The starting design is a 73-residue minibinder that rests its second and third helices, and the loop between them, against a RES domain-containing protein.

Target: MIAVYRLVKRKWLAQAFDGEGAKLYGGRWNSKGNACVYCAGSESLALLEILVHLNNSGVARHYAMLELQIAEAHILNARPDTLPPDWREEPAPQATASFGDAWLASGQSLALAVPSVIIPRESNYLLNVRHPEFQAVVATVKELEFVVDSRLK

Starting binder: SFSPRVQAAIAEVRRRMEEREPELSPEMLGVLRGVSYVLELINQSDYSEGEKLAAIAAAGRYVDRLIREEQAQ

Predicted starting complex, target first:
């Protein structure tokens, strides 16, 4: 079992794992219309991934830190050498979204581990909300105490 | 681990994609490239042969659907 982490706005806690945000807007690793849930491999990475999109770090105080447990056997690991070569580009390339969409369609695994564009030797995790093991992962969820340090700008 | 059946299944999906490539938009070709990367990731994984074959078959059906939808436009 490994722990993975998700920051969500407190007002959306009840919808934290329905995959609808990713489905509605798309992400680097999924096109619009494909539901999934994004998690980070550490609390610090989860925070960093949110902070790069916020105007100020104080907004993060409206977020809750969630911890989930996933079995390592349910993770397909996408090493950088197995990915489309442009996977780090900004804006996010179609190739990485298509990769994630194909993984979702394959049903191969509950989770896909991908390198973080921000910290490439660390991983983010996509969860397939339609996978038979997904509800067992949701059952492990717990909210952690989360306080944004006032020195963050 | 090596599996001739997994390799053959992947080759068949790739053959179907290659057969259609001249008829597809540049955007769709990019999408099918993503599928090809996932097929190789599945091949290299530690999942059982049966699990790999099921996932490759599902990816193949996904490819067939994408091509059909583009041609219906």
């Amino acid at each position: 079992m490994i722990a993975v982490y998700r920051l969500v706005k407190r007002k959306w806690l009840a919808q934290a794992f329905d995959g609808e945000g990713a489905k509605l807007y798309g992400g680097r690793w999924n096109s619009k219309g494909n539901a999934c849930v994004y998690c980070a491999g550490s609390e610090s990475l989860a925070l960093l991934e949110i902070l790069v999109h916020l105007n100020n770090s104080g907004v993060a105080r409206h977020y809750a830190m969630l911890e989930l447990q996933i079995a390592e056997a349910h993770i397909l690991n996408a090493r950088p050498d197995t990915l489309p070569p442009d996977w780090r580009e900004e804006p996010a390339p179609q190739a990485t979204a298509s990769f994630g969409d194909a993984w979702l369609a394959s049903g191969q695994s509950l989770a896909l581990a991908v390198p973080s564009v921000i910290i490439p030797r660390e991983s983010n995790y996509l969860l397939n909300v339609r996978h038979p093991e997904f509800q067992a992962v949701v059952a492990t969820v717990k909210e952690l105490e989360f306080v944004v340090d006032s020195r963050l700008k | 681990s090596f599996s001739p059946r997994v390799q053959a299944a992947i080759a068949e999906v790739r053959r179907r994609m290659e057969e259609r490539e001249p008829e597809l938009s540049p955007e769709m070709l990019g999408v099918l490239r993503g599928v090809s990367y996932v097929l190789e990731l599945i091949n290299q994984s530690d999942y059982s042969e049966g699990e790999k074959l099921a996932a490759i078959a599902a990816a193949g059906r996904y490819v067939d659907r994408l091509i059909r939808e583009e041609q219906a436009q």

On binder helix 2, Tyr37, Val38 and Leu41 gather around target Phe99 in a largely hydrophobic patch. Helix 3 lies along target Ala102, Ala105, Ser106 and Gln108. Every structure and binding effect described here is a computational prediction, not a measurement.

## Mutant 1

Q: Binder Val31 and Gly34 graze target Ser98, Asn43 has no steady partner, and Tyr47 hydrogen-bonds to the backbone of target Ala73. What does Val31Thr/Gly34Asp/Asn43Arg/Tyr47Phe do?

A: It brings a large predicted loss, with no reliable pose. Aspartate may force charge against target Phe99, but no edit is isolated.

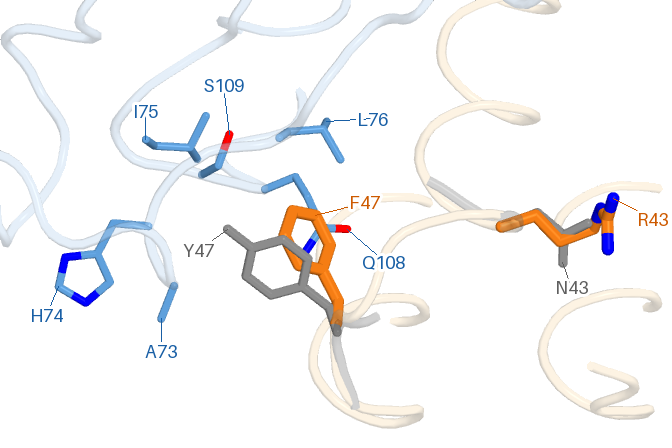
Tyr47Phe and Asn43Arg overlaid on the earlier pose, with old side chains gray, new ones orange, and target residues, including Ala73 and Gln108, blue. Dashes in these pictures mark polar contacts in a single prediction; the description keeps to bonds found in a majority of the models.

## Mutant 2

Q: Binder Tyr37 lies against target Leu83, Pro84 and Phe99. How does Tyr37Leu fare?

A: It scores far below the start. Leucine keeps Pro84 and Phe99 but loses Leu83, so the ring's reach may matter here.

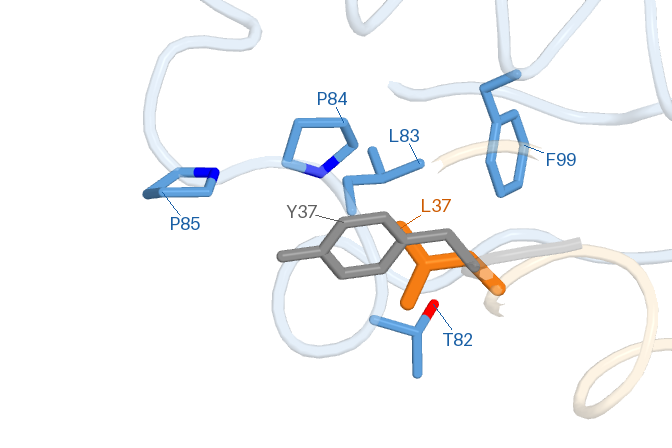
Tyr37Leu beside target Leu83, Pro84 and Phe99.

## Mutant 3

Q: Ser45, in the binder's loop, brushes target Leu76. What follows from Ser45Asn?

A: A large predicted loss. Asparagine meets Leu76 and hydrogen-bonds to target Gln108, added contacts that leave the loss unexplained.

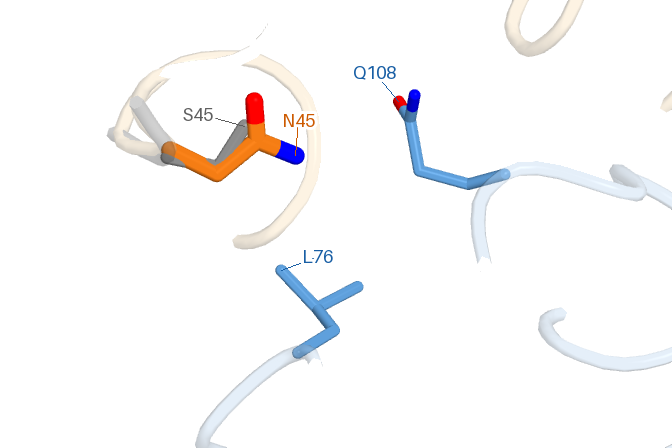
Ser45Asn with target Leu76 and Gln108.

## Mutant 4

Q: Lys52, on binder helix 3, just reaches target Gln108. What about Lys52His?

A: It is predicted to impair binding severely. Histidine still grazes Gln108. Elsewhere the binder gains target Ser98 and Pro85, but its Val38 leaves target Trp103, perhaps reflecting a poorer seating.

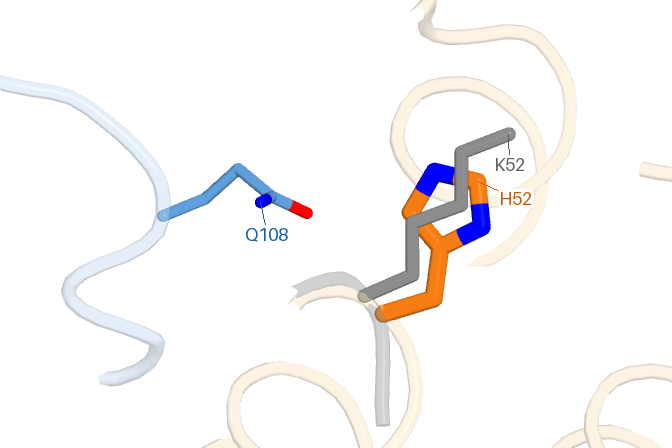
Lys52His near target Gln108.

## Mutant 5

Q: What if Tyr37Ala removes the binder ring that covers target Leu83, Pro84 and Phe99?

A: The mutant scores below the start. Alanine retains only Phe99, yet costs less than leucine did, so lost packing cannot be the whole explanation.

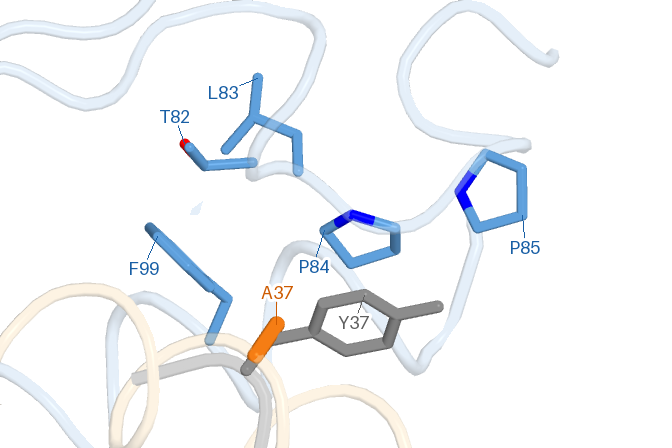
Tyr37Ala beside target Leu83, Pro84 and Phe99.

## Mutant 6

Q: Binder Leu41 nestles among target Leu76, Ala78 and Phe99. What does Leu41Tyr do?

A: It is predicted to destabilize the complex greatly, and no dependable pose emerges. The site probably lacks room for a long ring with a polar tip.

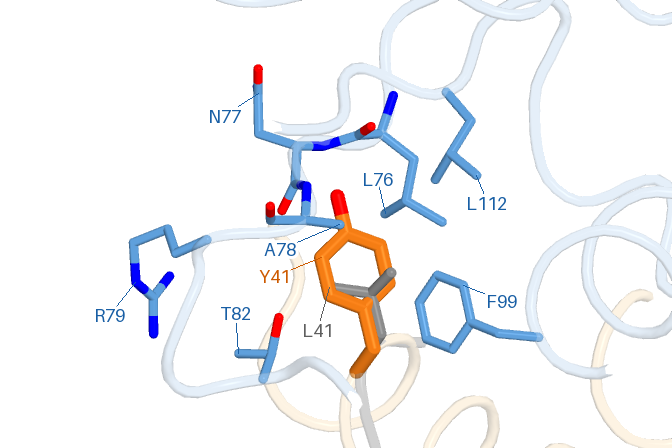
Leu41Tyr overlaid on the earlier pose, among target Leu76, Ala78 and Phe99.

## Mutant 7

Q: Ala55, on binder helix 3, sits against target Ser106 and Gln108. How does Ala55Gly fare?

A: It gives a predicted gain and becomes the running best. Glycine only skims those residues, while the backbone of binder Glu51 gains a hydrogen bond to Gln108. Removing the methyl may make room for that bond.

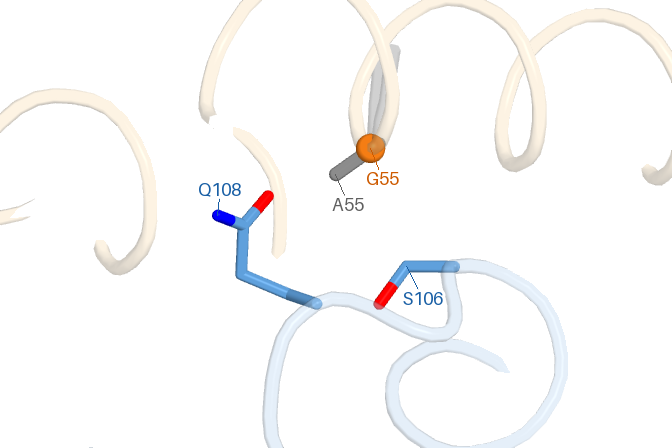
Ala55Gly with target Ser106 and Gln108.

## Mutant 8

Q: With Gly55 carried forward, what happens when Tyr37Leu again replaces the ring beside target Leu83, Pro84 and Phe99?

A: It scores level with the running best and is not kept. Leucine again misses Leu83, and binder Val35 loses target Ala102. The edit's cost evidently depends on its background, though the contacts do not show why.

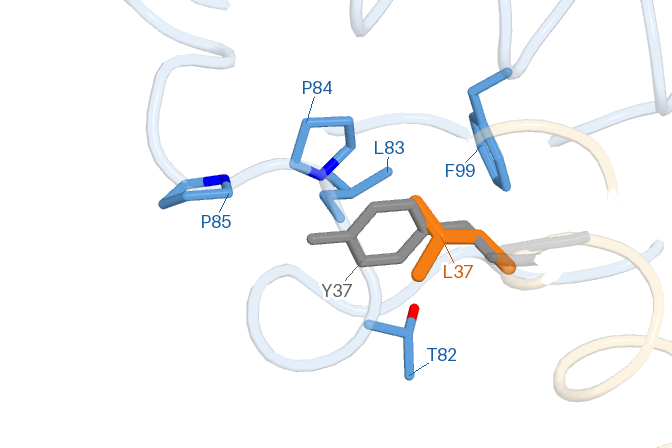
Tyr37Leu near target Leu83, Pro84 and Phe99.

## Mutant 9

Q: Val31, on binder helix 2, lightly touches target Gln94 and Ser98. What comes of Val31Thr?

A: Predicted binding hardly changes, so valine stays. Threonine hydrogen-bonds to Gln94, perhaps merely replacing a bond to water.

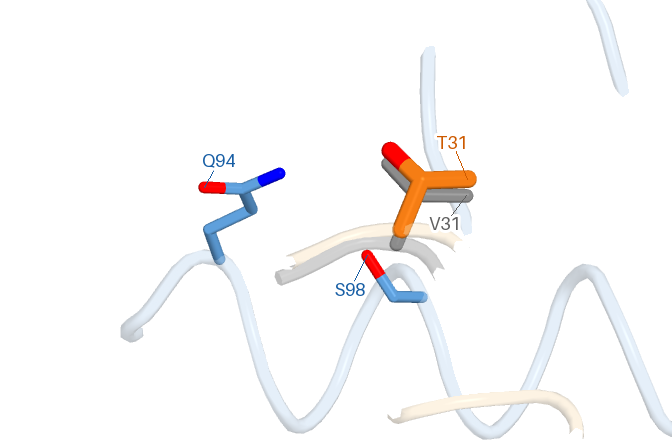
Val31Thr with target Gln94 and Ser98.

## Mutant 10

Q: Binder Val38 contacts target Phe99, Ala102 and Trp103, with Gly34 skimming the first two. Binder Glu51 bonds to target Gln108, which Lys52 brushes. What does Gly34Ala/Val38Glu/Glu51Asp/Lys52Asp do?

A: The predicted loss is large, and the pose becomes uncertain. Burying glutamate against aromatic rings is a plausible cause, although the other edits may contribute.

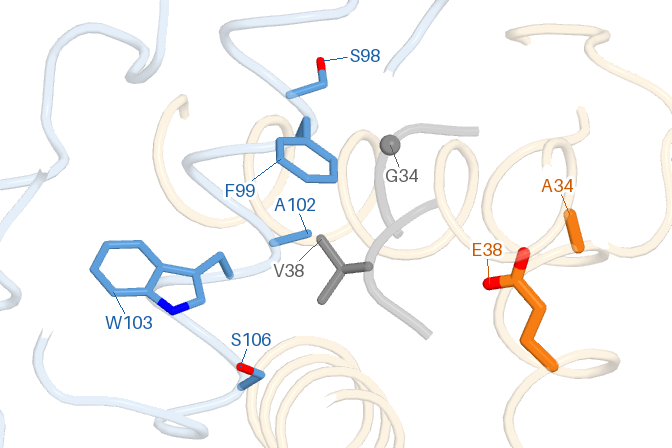
Val38Glu and Gly34Ala overlaid on the earlier pose, near target Phe99, Ala102 and Trp103.

## Mutant 11

Q: Tyr62, on binder helix 3, covers target Ala102 and Ala105. How does Tyr62Lys compare?

A: It scores below the running best. Lysine keeps Ala105 and hydrogen-bonds to target Asn34 but loses Ala102. Despite contacts gained on binder helix 2, a flat ring seems the better cover for these alanines.

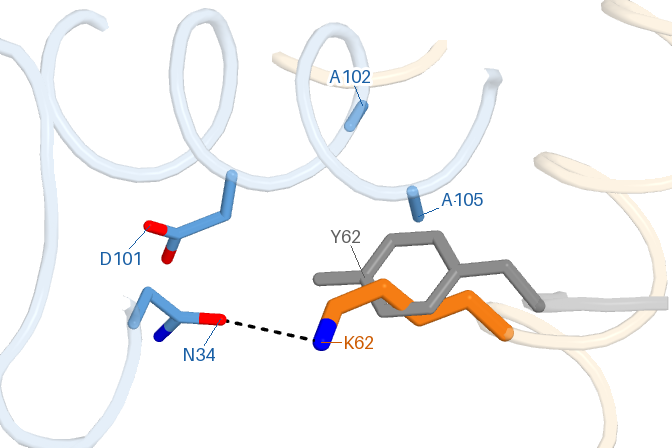
Tyr62Lys with target Asn34, Ala102 and Ala105.

## Mutant 12

Q: Arg33, on binder helix 2, makes no lasting target contact. What about Arg33Lys?

A: Predicted binding is about the same, and arginine stays. Lysine preserves the charge and likewise finds no partner.

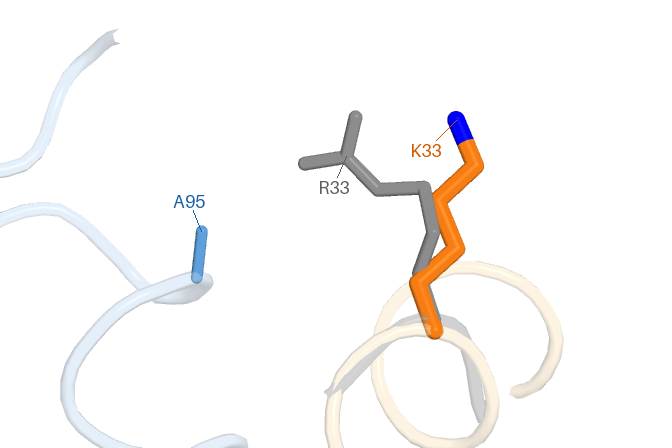
Arg33Lys with target Ala95.

## Mutant 13

Q: On the binder, Arg20 of helix 1 has no steady partner, Gly34 grazes target Phe99, Tyr37 covers target Leu83, Pro84 and Phe99, and Tyr47 bonds to target Ala73. What does Arg20Lys/Gly34Pro/Tyr37Leu/Tyr47Phe do?

A: It is predicted to improve binding, and all four edits enter the running best. Pro34 fits against target Ala95, Ser98 and Phe99, while Leu37 holds Pro84 and Phe99. Phe47 gives up the hydrogen bond and lies along target His74, Ile75, Leu76 and Ser109. Lys20 remains free. New packing at 34 and 47 may explain the gain, but neither is tested alone.

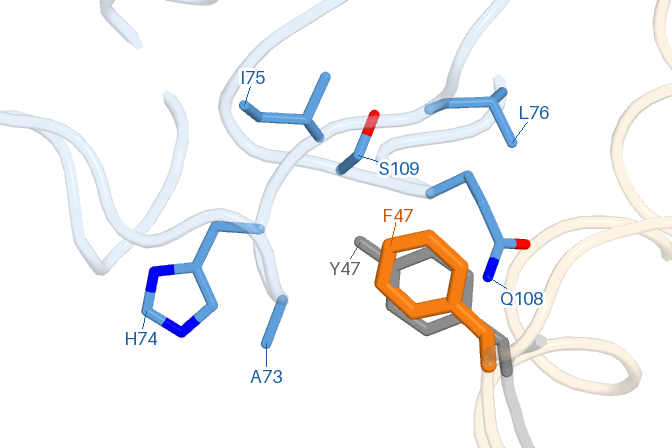
Tyr47Phe among target Ala73, His74, Ile75 and Leu76.

## Mutant 14

Q: Binder Val31 skims target Gln94, Leu37 and Val38 meet target Phe99, and Ala58 meets target Ser106. How does Val31Met/Leu37Ile/Val38Leu/Ala58Leu fare?

A: It is predicted to impair binding. The edited positions keep their partners, but binder Val35 loses target Ala102. Extra bulk may nudge the helices outward.

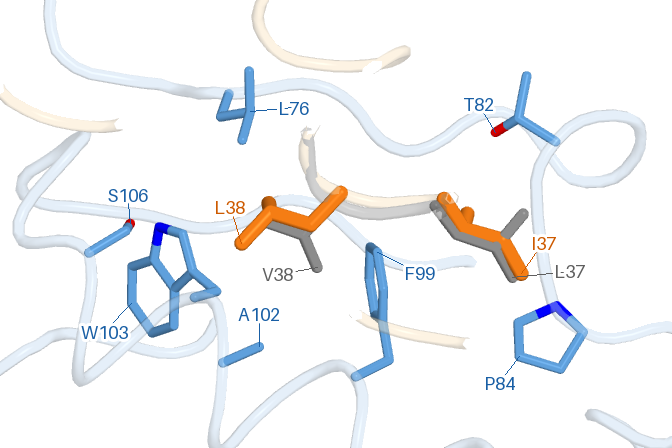
Val38Leu and Leu37Ile with target Pro84, Phe99 and Trp103.

## Mutant 15

Q: Binder Gly30 brushes target Gln94, Leu37 contacts target Pro84 and Phe99, and Gly55 and Ala58 face target Ser106. What follows from Gly30Phe/Leu37Met/Gly55Asp/Ala58Arg?

A: A large predicted loss, without a trustworthy pose. Aspartate and arginine may crowd helix 3 where it runs close to the target.

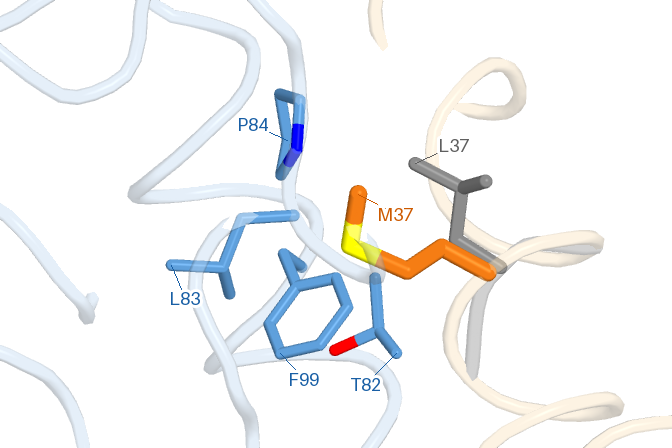
Leu37Met overlaid on the earlier pose, beside target Pro84 and Phe99.

## Mutant 16

Q: Binder Tyr62 still rests on target Ala102 and Ala105. What does Tyr62Phe do?

A: It roughly ties the running best, which keeps tyrosine. Phenylalanine covers both alanines and target Asp101, suggesting that the ring matters more than the hydroxyl.

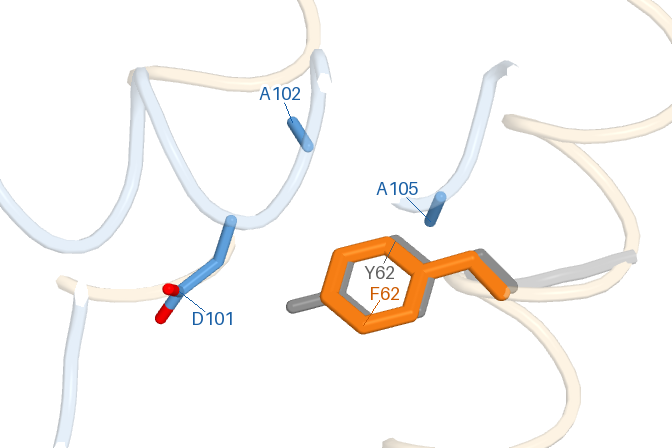
Tyr62Phe with target Asp101, Ala102 and Ala105.

## Mutant 17

Q: Binder Gly30 and Ala54 graze target Ser98 and Ser106 respectively, while Leu37 meets target Phe99 and Ile42 meets target Gln108. What about Gly30Trp/Leu37Met/Ile42Gln/Ala54Asn?

A: It scores far below the running best. Those contacts persist, and Gln42 adds a hydrogen bond to Ser106, so contacts offer no explanation. Burying polar amides may carry a cost.

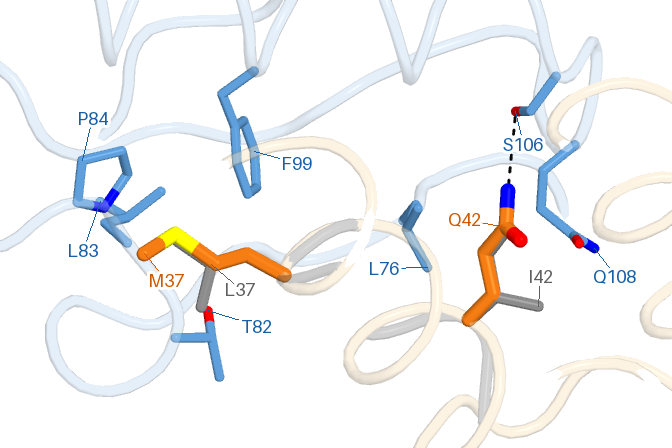
Leu37Met and Ile42Gln with target Phe99, Ser106 and Gln108.

## Mutant 18

Q: Ala59, on binder helix 3, just reaches target Ser106. How does Ala59Asn compare?

A: Predicted binding barely moves, and alanine stays. Asparagine leans on Ser106 and hydrogen-bonds to its backbone, possibly only repaying the cost of shedding water.

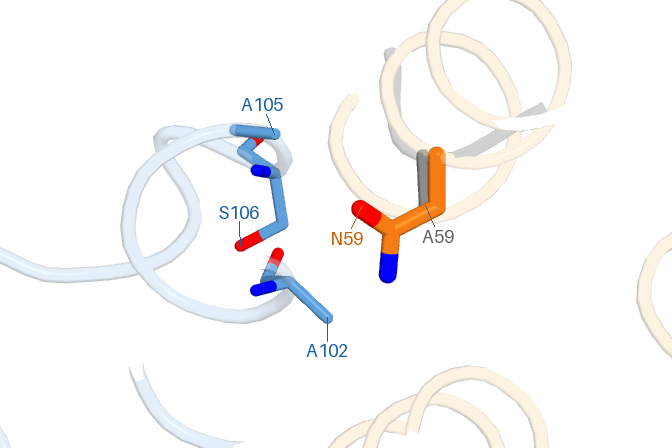
Ala59Asn near target Ala105 and Ser106.

## Mutant 19

Q: Binder Leu37 and Val38 adjoin target Phe99, while Glu51 and Lys52 lie by target Gln108. What does Leu37Tyr/Val38Met/Glu51Arg/Lys52Arg do?

A: It scores about level and is not adopted. Tyr37 adds target Leu83 and Pro85, Met38 keeps valine's partners, and Arg51 retains the backbone bond. Binder Gln44 bonds to target Arg79, while Phe47 loses target His74. These shifts may offset one another.

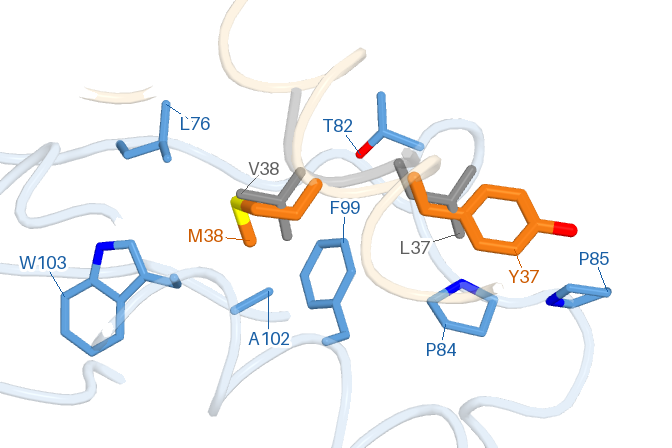
Leu37Tyr and Val38Met with target Pro84, Pro85, Phe99 and Trp103.

## What the predictions favor

The overall best is mutant 13, which carries Arg20Lys/Gly34Pro/Tyr37Leu/Tyr47Phe/Ala55Gly. It scores far above the start, with a confidently modelled interface.

Final binder: SFSPRVQAAIAEVRRRMEEKEPELSPEMLGVLRPVSLVLELINQSDFSEGEKLAGIAAAGRYVDRLIREEQAQ

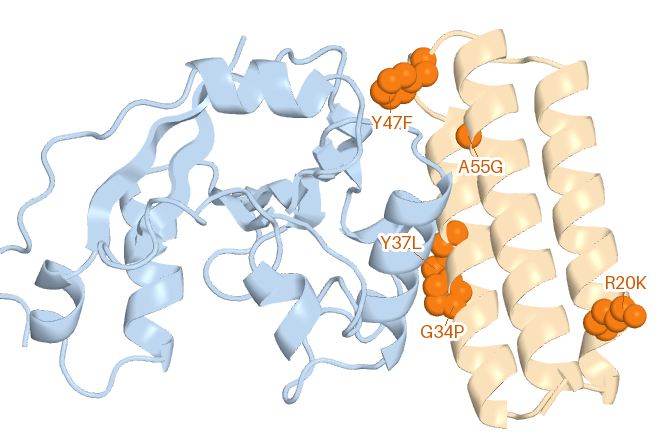
The final complex, with the target pale blue, the binder pale orange, and side chains that differ from the start as orange spheres.

The predictions favor a hydrophobic face on binder helix 2, with Pro34, Leu37, Val38 and Leu41 around target Phe99, flanked by binder Val35 and Ile42. Position 37 accepts tyrosine or, once Gly55 is present, leucine. In the loop, Phe47 lies along the target strand at Ile75 and Leu76, although its benefit, like that of Pro34, is seen only in combination.

On binder helix 3, they favor glycine at 55, a backbone hydrogen bond from 51 to target Gln108, and probably a small residue at 58. An aromatic ring at 62 suits target Ala102 and Ala105.

They disfavor alanine at binder position 37, tyrosine at 41, asparagine at 45, histidine at 52 and lysine at 62. Combined edits also caution against acids at 34 or 38 and charged bulk at 55 and 58. An added side-chain hydrogen bond never brings a predicted gain by itself here, so close nonpolar fit appears to be the better guide.